The target is a DUF6171 family protein from Paenibacillus.

Target sequence: MKISEAKIALLVEMASRSRPAVEDAEYERRVSICADCPGLQYGKTCRYCGCLVQVRAKLVESTCPFPYEPRWT

The starting antibody Fv, with heavy (HC) and light (LC) variable domains: VH: QVQLQETGGGLVQPGASMKLSCKASGFTDDIGYVYWVRQRPGQGLEWVAWILPGNGGTDYNDKVKGRATITRDTSSNTAYLQMSSLTSEDTAVYYCARLDNRGHYWGQGTTVTVSS VL: DIVLTQTPLTLPVSPGQRATISCRASQSLLKNGINLLQWYQQKPGQPPKLLVYWASRLYSGVPARFSGSGSGTDFTLTIHPVEPEDFATYFCQQDFSDSMTFGGGTKLEIK

Co-folded model of the target and the binder:
Amino acid sequence: MKISEAKIALLVEMASRSRPAVEDAEYERRVSICADCPGLQYGKTCRYCGCLVQVRAKLVESTCPFPYEPRWT
Amino acid sequence: QVQLQETGGGLVQPGASMKLSCKASGFTDDIGYVYWVRQRPGQGLEWVAWILPGNGGTDYNDKVKGRATITRDTSSNTAYLQMSSLTSEDTAVYYCARLDNRGHYWGQGTTVTVSS
Amino acid sequence: DIVLTQTPLTLPVSPGQRATISCRASQSLLKNGINLLQWYQQKPGQPPKLLVYWASRLYSGVPARFSGSGSGTDFTLTIHPVEPEDFATYFCQQDFSDSMTFGGGTKLEIK
Repeated sequence: MKISEAKIALLVEMASRSRPAVEDAEYERRVSICADCPGLQYGKTCRYCGCLVQVRAKLVESTCPFPYEPRWT
Repeated sequence: QVQLQETGGGLVQPGASMKLSCKASGFTDDIGYVYWVRQRPGQGLEWVAWILPGNGGTDYNDKVKGRATITRDTSSNTAYLQMSSLTSEDTAVYYCARLDNRGHYWGQGTTVTVSS
Repeated sequence: DIVLTQTPLTLPVSPGQRATISCRASQSLLKNGINLLQWYQQKPGQPPKLLVYWASRLYSGVPARFSGSGSGTDFTLTIHPVEPEDFATYFCQQDFSDSMTFGGGTKLEIK
């Protein structure tokens, strides 16, 4: 495990303050999709980008990096 | 159109180093995961290394660990593969490839020949 | 490393016939409902071209005569009918582990 849940929550908060964030319902939807994704590593990161899924999922401008068929847009 | 182009191949001496480049163009974002695959004469395909777009994480085939480094320069949209201590076993066509949420893309390859 | 074993090594067929190529993995490639196995075509002097991803999904622009099937450890690429431009070498490839590997190839030859 590379990073604590508390630090993840801080990073999500920091990202949402500096860039447009999605509504809570969309955030939870994206995170739930990542939770069941074969790309999820260590419960926290996507193997296809090396990014924290919760941080990436929070941002309006982000897309899912899952190959060929992004699992959320 | 999207395109990958490898450069840096050629004839090298055993024990020397090489640095290959993979220039990417036409991609609309930088979430693509870039990797190198090589093909020895008359043989199949062998993964060499990959680099992630996000944290820049890397991994290497065991056959090249310790003597290979994959890097990227985001300002030029170029990935690099540097290898040292080359032997005849490293003679191959080296392809760069990109995998992203839209598809899978290959360059045309660059040939490295290691001979004395 | 995950070993991918392709059979046959060489497959002679006539145009118009069915070609069936097998790939067997040393462990299951199924993760979270997705089989992380791809099929590529390669002609001499060219880079590989993706045909099928995740065992059965046809890549954009690939003719419908190509199809993939299988799950877990046993996978099949089928070409029906074989066209003259399909004579090439075919590789399977796994994306289950970070250390991706390829099958040894199956050369489709004119009979």

The site is mostly loops, including target Cys37 and Pro38 beside helical Asp36, Arg47 to Gly50, and the ring-rich stretch from Thr63 to Arg71. Binder residues carry HC or LC; all others are the target's. Numbering is sequential along each chain. Every structure and shift in binding here is computed, and none has been checked by experiment. Each candidate modifies the reference, the best design so far.

Q: Does binding survive HC p.Leu52Tyr and LC p.Leu36Val intact?

A: No, predicted binding weakens sharply. In the reference, HC Leu52 rests against Tyr48 and Cys49, while LC Leu36 grazes Pro38, Arg47 and Tyr48. The bulkier tyrosine may not fit, but the candidate cannot be placed reliably, so the cause stays uncertain.

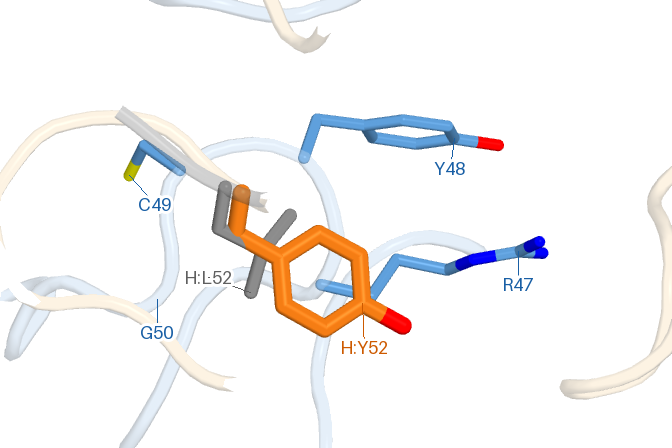
HC p.Leu52Tyr overlaid on the reference pose near Arg47 to Gly50, with the old side chain gray, the new orange and target residues blue. In every panel, a dashed line is a polar contact in that particular model; a bond that most other predictions lack is treated as absent in the text.

Q: Do LC p.Gln38Phe and LC p.Asp95Ile make the association less stable?

A: Yes, the modelled association is less stable. LC Phe38 reaches Tyr68, and LC Ile95 keeps the backbone hydrogen bond to Arg47. However, HC Asp100 and LC Trp54 both lose Tyr68, suggesting that the added ring disturbs its neighbours.

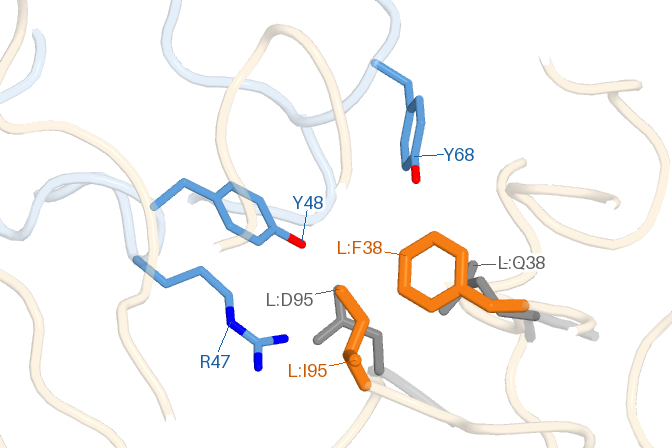
LC p.Asp95Ile and LC p.Gln38Phe with Arg47, Tyr48 and Tyr68.

Q: Which direction does binding move with LC p.Tyr53Ala and LC p.Asp98Arg?

A: Predicted binding stays about flat, and the reference stands. LC position 53 gives up its hydrogen bond to Glu69, and LC position 98 its salt bridge with Arg47. LC Ala53 still meets Tyr68, now joined by HC His104, which may compensate.

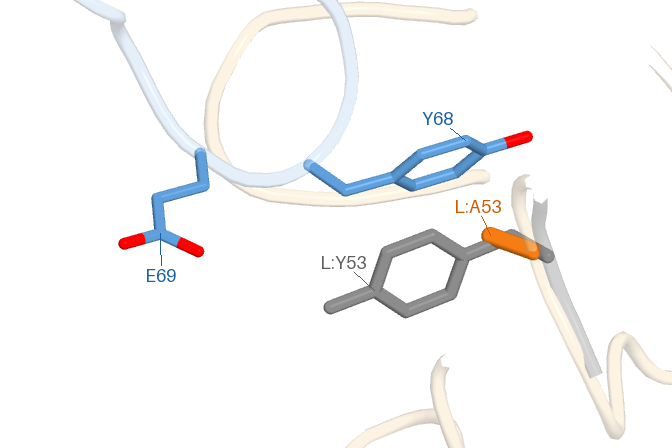
LC p.Tyr53Ala with Tyr68 and Glu69.

Q: Would dropping HC p.Ile31Pro with LC p.Asn32Thr mean missing a better binder?

A: No, it is predicted to bind about the same, and is set aside. LC Thr32 covers Asp36, Cys37 and Pro38 as the similarly small, polar asparagine does. HC Pro31 loses the isoleucine's contact with Pro65, apparently at little cost.

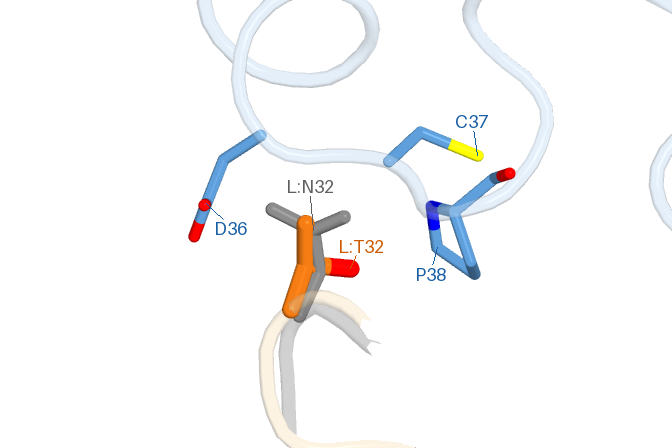
LC p.Asn32Thr with Asp36, Cys37 and Pro38.

Q: Does binding hold up under HC p.Tyr33Asn and LC p.Asp95Gly?

A: No, it is expected to weaken. LC Gly95 preserves the backbone bond to Arg47, but the short HC Asn33 no longer reaches Tyr48, and HC Leu99 leaves Pro67 and Tyr68. Lost nonpolar packing is a plausible cause.

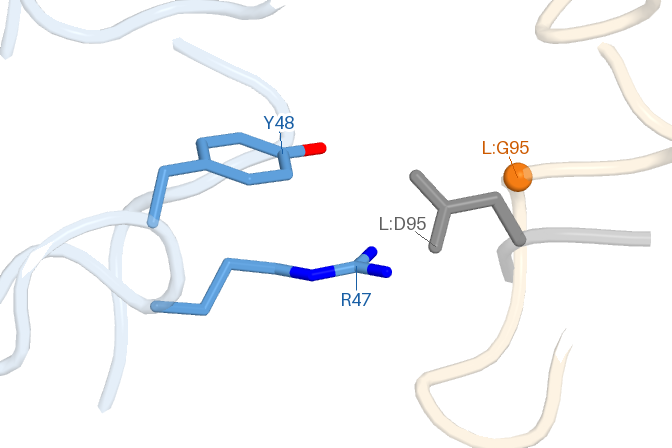
LC p.Asp95Gly with Arg47 and Tyr48.

Q: Do HC p.Asn55Asp and LC p.Tyr53Gly destabilize the association?

A: Yes, computed stability falls greatly. HC Asp55 lacks the amide donor of asparagine and loses the bond to the Gly50 backbone. LC Gly53 loses Glu69 and only brushes Tyr68. Since alanine is tolerated there in another pairing, glycine's flexibility or the new HC charge may be responsible.

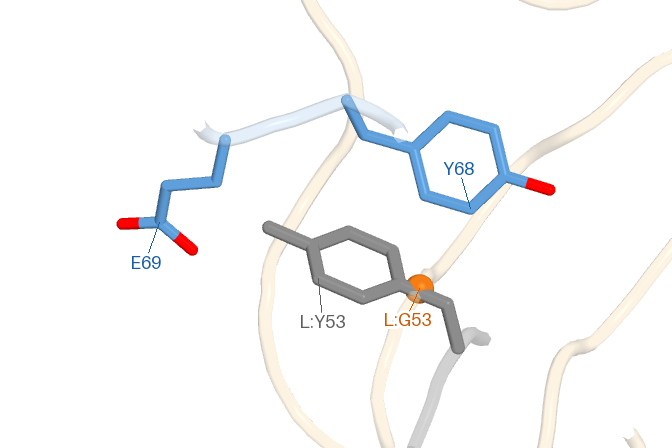
LC p.Tyr53Gly with Tyr68 and Glu69.

Q: Which way does binding go with HC p.Arg102Lys and LC p.Leu36Phe?

A: Upward, by prediction, and both changes enter the reference. LC Phe36, in CDR-L1, settles against Pro38, which leucine only skims; aromatic faces generally suit proline rings. LC Asn32 also gains a bond to the Asp36 backbone. HC position 102 remains marginal to Tyr68, so phenylalanine seems the likelier contributor, though it is not tested alone.

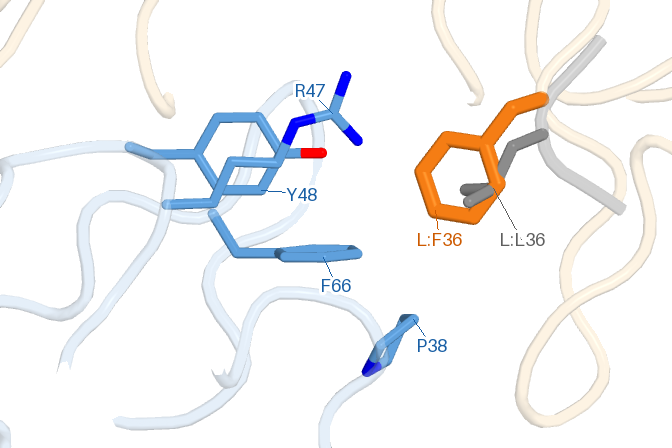
LC p.Leu36Phe with Pro38, Arg47, Tyr48 and Phe66.

Q: If we discard HC p.Asp100Ser with LC p.Arg57Gly, do we miss a better binder?

A: No, predicted binding declines. HC Ser100 retains the backbone bond with Tyr68, whereas LC Gly57 forfeits the arginine's salt bridge with Glu69. Removing that acid's positive partner may explain the decline.

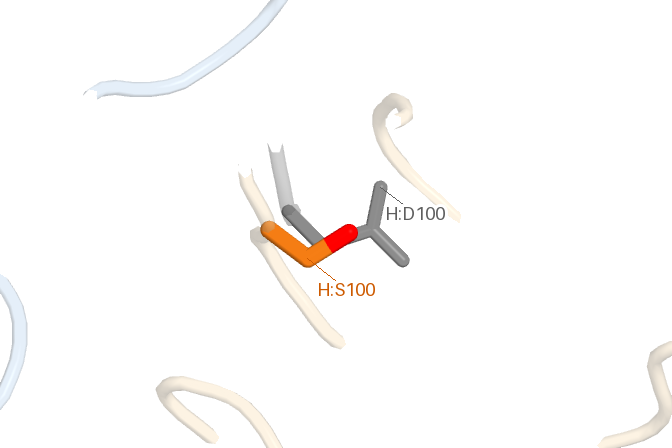
HC p.Asp100Ser, with no target residue close enough to draw.

Q: Does binding survive LC p.Phe36Trp and LC p.Tyr53Met intact?

A: No, it weakens greatly in the prediction. Tryptophan may be too large beside Pro38, and methionine cannot reproduce the tyrosine's hydrogen bond to Glu69. With no dependable model of this complex, both ideas remain conjecture.

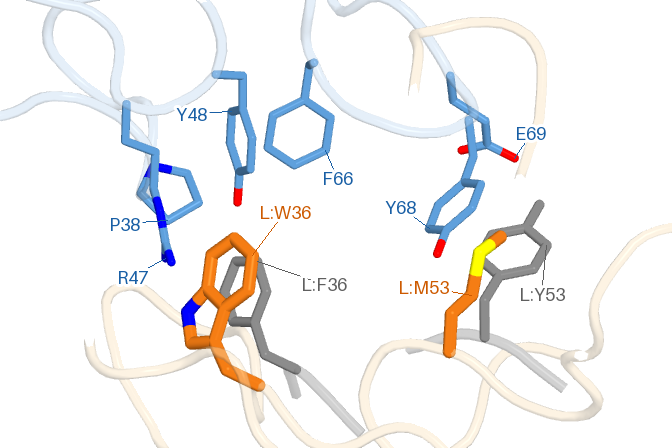
LC p.Phe36Trp and LC p.Tyr53Met with target residues including Pro38, Tyr68 and Glu69.

Q: Is the association less stable with HC p.Leu52Ile and LC p.Phe36Leu?

A: Yes, modelled stability drops. HC Ile52, branched nearer the backbone, keeps Cys49 but loses Tyr48. Restoring LC Leu36 reduces the Pro38 contact to a glance. Both positions seem to need a particular shape as well as hydrophobicity.

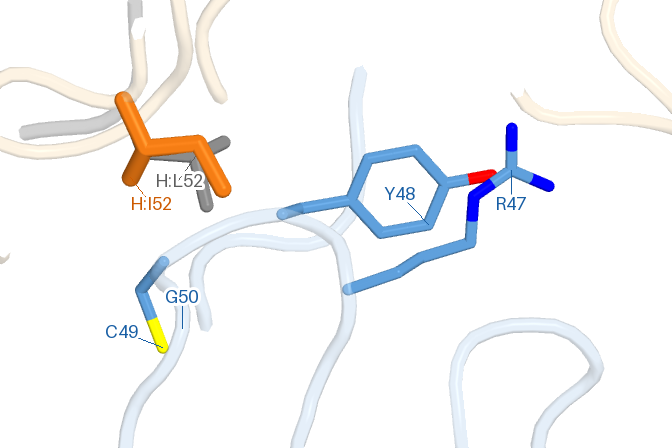
HC p.Leu52Ile with Arg47 to Gly50.

Q: Where does binding move with HC p.Asn55Gly and LC p.Tyr53Asp?

A: Steeply downward, as computed. Glycine removes the amide beside Gly50, and aspartate replaces a ring lying on Tyr68 with a negative charge near Glu69. Repulsion is plausible, but no trustworthy binding arrangement emerges to show it.

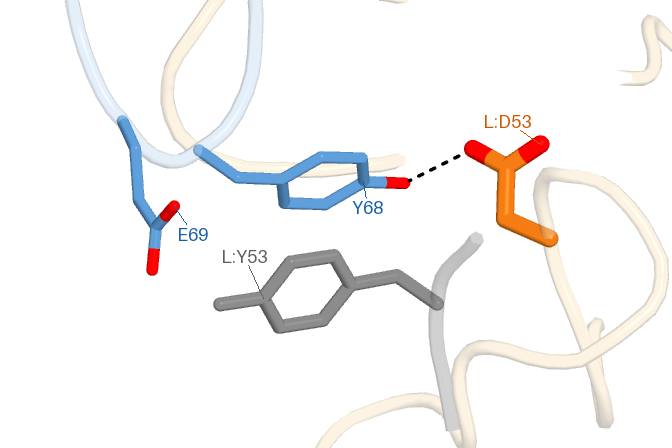
LC p.Tyr53Asp with Tyr68 and Glu69.

Q: Would leaving out HC p.Pro53Val with LC p.Asn32Lys cost us a better binder?

A: Yes, it is predicted to bind better and becomes the reference. LC Lys32 stays on Pro38 and trades a hydrogen bond to the Asp36 backbone for a salt bridge with its side chain. HC Val53 lets go of Cys49, while HC Asp30 pairs with Arg56 and HC Gly32 bonds to the Tyr48 backbone. Either change could contribute.

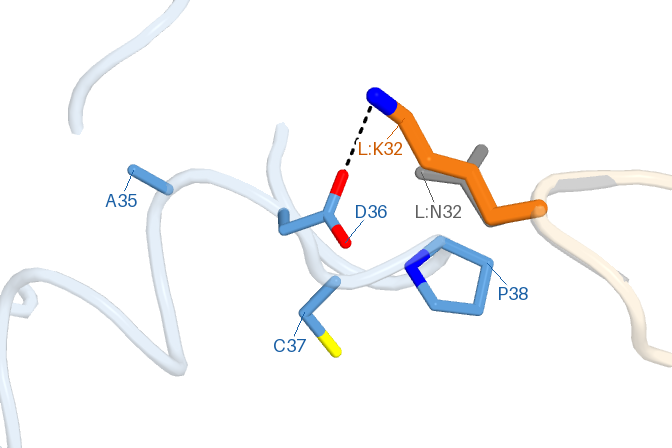
LC p.Asn32Lys with Ala35 to Pro38.

Q: Does binding come through LC p.Ile34Leu and LC p.Phe36Pro intact?

A: No, modelled binding weakens. LC Leu34 adds Pro38 to the existing Phe66 contact, but LC Pro36 has no lasting hold on the target, and the LC Asp98 salt bridge with Arg47 disappears. Losing the aromatic ring on Pro38 probably outweighs the gain.

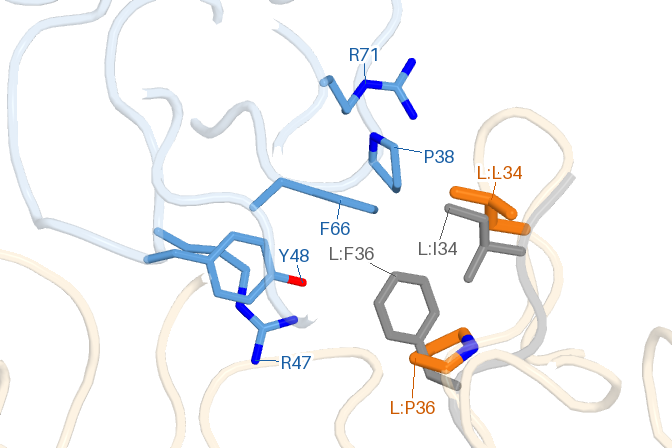
LC p.Ile34Leu and LC p.Phe36Pro with target residues including Pro38, Arg47 and Phe66.

Q: Do HC p.His104Val and LC p.Ile34Val make the association less stable?

A: No, it is predicted to become more stable, and both changes are carried forward. HC Val104, in CDR-H3, lies against Tyr68, which histidine hardly reaches. The smaller LC Val34 touches Pro38 as well as Phe66, and LC Lys32 gains a bond to the Ala35 backbone. Closer nonpolar fit at either position may be the reason.

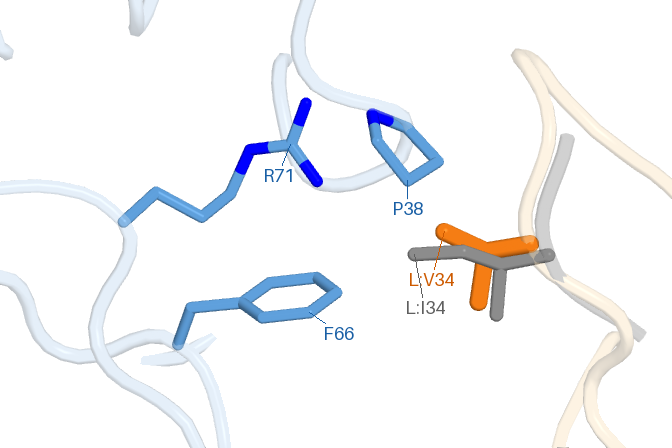
LC p.Ile34Val with Pro38, Phe66 and Arg71.

Q: Which direction does binding take with HC p.Leu99Tyr and LC p.Lys32Met?

A: Downward, in the prediction. HC Tyr99 loses the leucine's packing against Pro67 and Tyr68. LC Met32 still lies along Asp36 and Pro38 but, lacking the charged amine, makes neither the salt bridge nor the Ala35 bond. Both losses could matter.

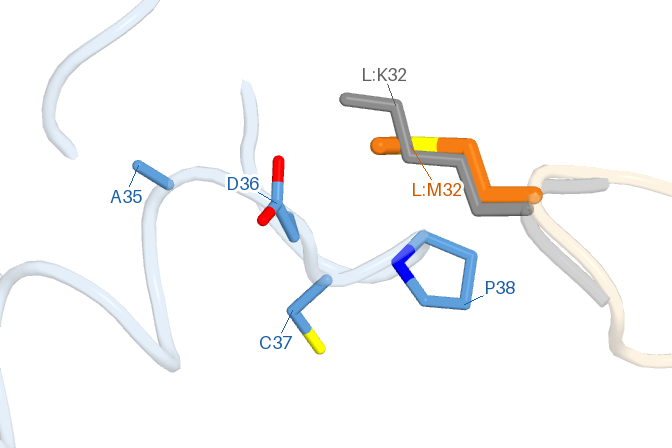
LC p.Lys32Met with Ala35 to Pro38.

Q: Would passing over HC p.Leu52Phe with HC p.Asn101Ala mean missing a better binder?

A: No, predicted binding falls sharply. HC Ala101 keeps its contacts with Pro65, Tyr68 and Pro70 but loses the amide's hydrogen bonds to Thr63 and the Cys64 backbone. HC Phe52 spreads across Arg47 to Gly50, yet HC Gly32 and HC Tyr33 lose that loop, perhaps crowded out by the ring.

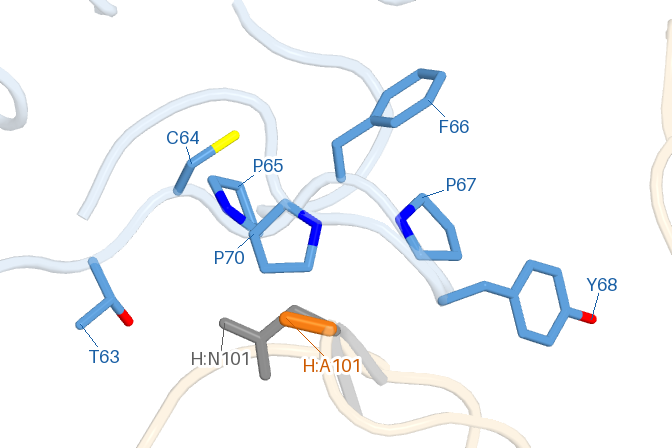
HC p.Asn101Ala with Thr63 to Tyr68 and Pro70.

The best design carries HC p.Pro53Val, p.Arg102Lys and p.His104Val, with LC p.Asn32Lys, p.Ile34Val and p.Leu36Phe. It is predicted to bind far better than the start, through a confidently modelled interface.

Its sequence: VH: QVQLQETGGGLVQPGASMKLSCKASGFTDDIGYVYWVRQRPGQGLEWVAWILVGNGGTDYNDKVKGRATITRDTSSNTAYLQMSSLTSEDTAVYYCARLDNKGVYWGQGTTVTVSS VL: DIVLTQTPLTLPVSPGQRATISCRASQSLLKKGVNFLQWYQQKPGQPPKLLVYWASRLYSGVPARFSGSGSGTDFTLTIHPVEPEDFATYFCQQDFSDSMTFGGGTKLEIK

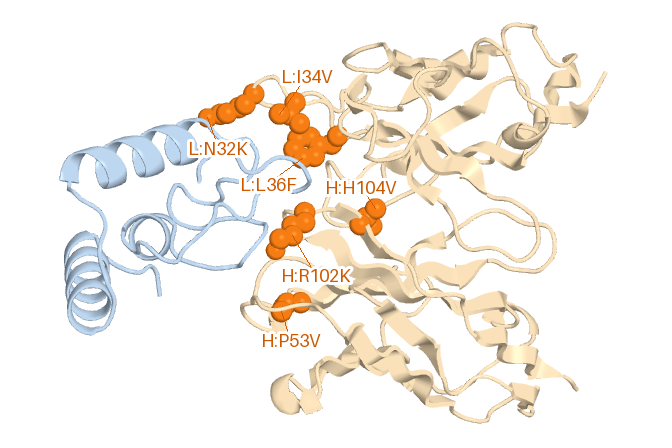
The final complex, with the target pale blue, the binder pale orange and side chains that differ from the start as orange spheres.

So what does this target want? Around Asp36 and Pro38, the predictions favor a positive LC Lys32, a compact LC Val34 and an aromatic LC Phe36. Along Phe66 to Tyr68, they favor nonpolar cover from HC Leu99, HC Val104, LC Tyr53 and LC Trp54, flanked by the HC Asn101 amide at Thr63 and Cys64 and the LC Arg57 charge at Glu69. HC Tyr33 and HC Leu52 hold Tyr48, while the backbone of LC positions 95 to 97 holds Arg47.

The predictions disfavor aromatic rings at HC positions 52 and 99, tryptophan or proline at LC position 36, and stripping the side chains from HC Asn101 or LC Arg57. Replacing HC Asn55 or LC Asp95 also accompanies losses, as does every replacement of LC Tyr53 tried except alanine. Because the changes always come in pairs, each single-position preference remains an inference.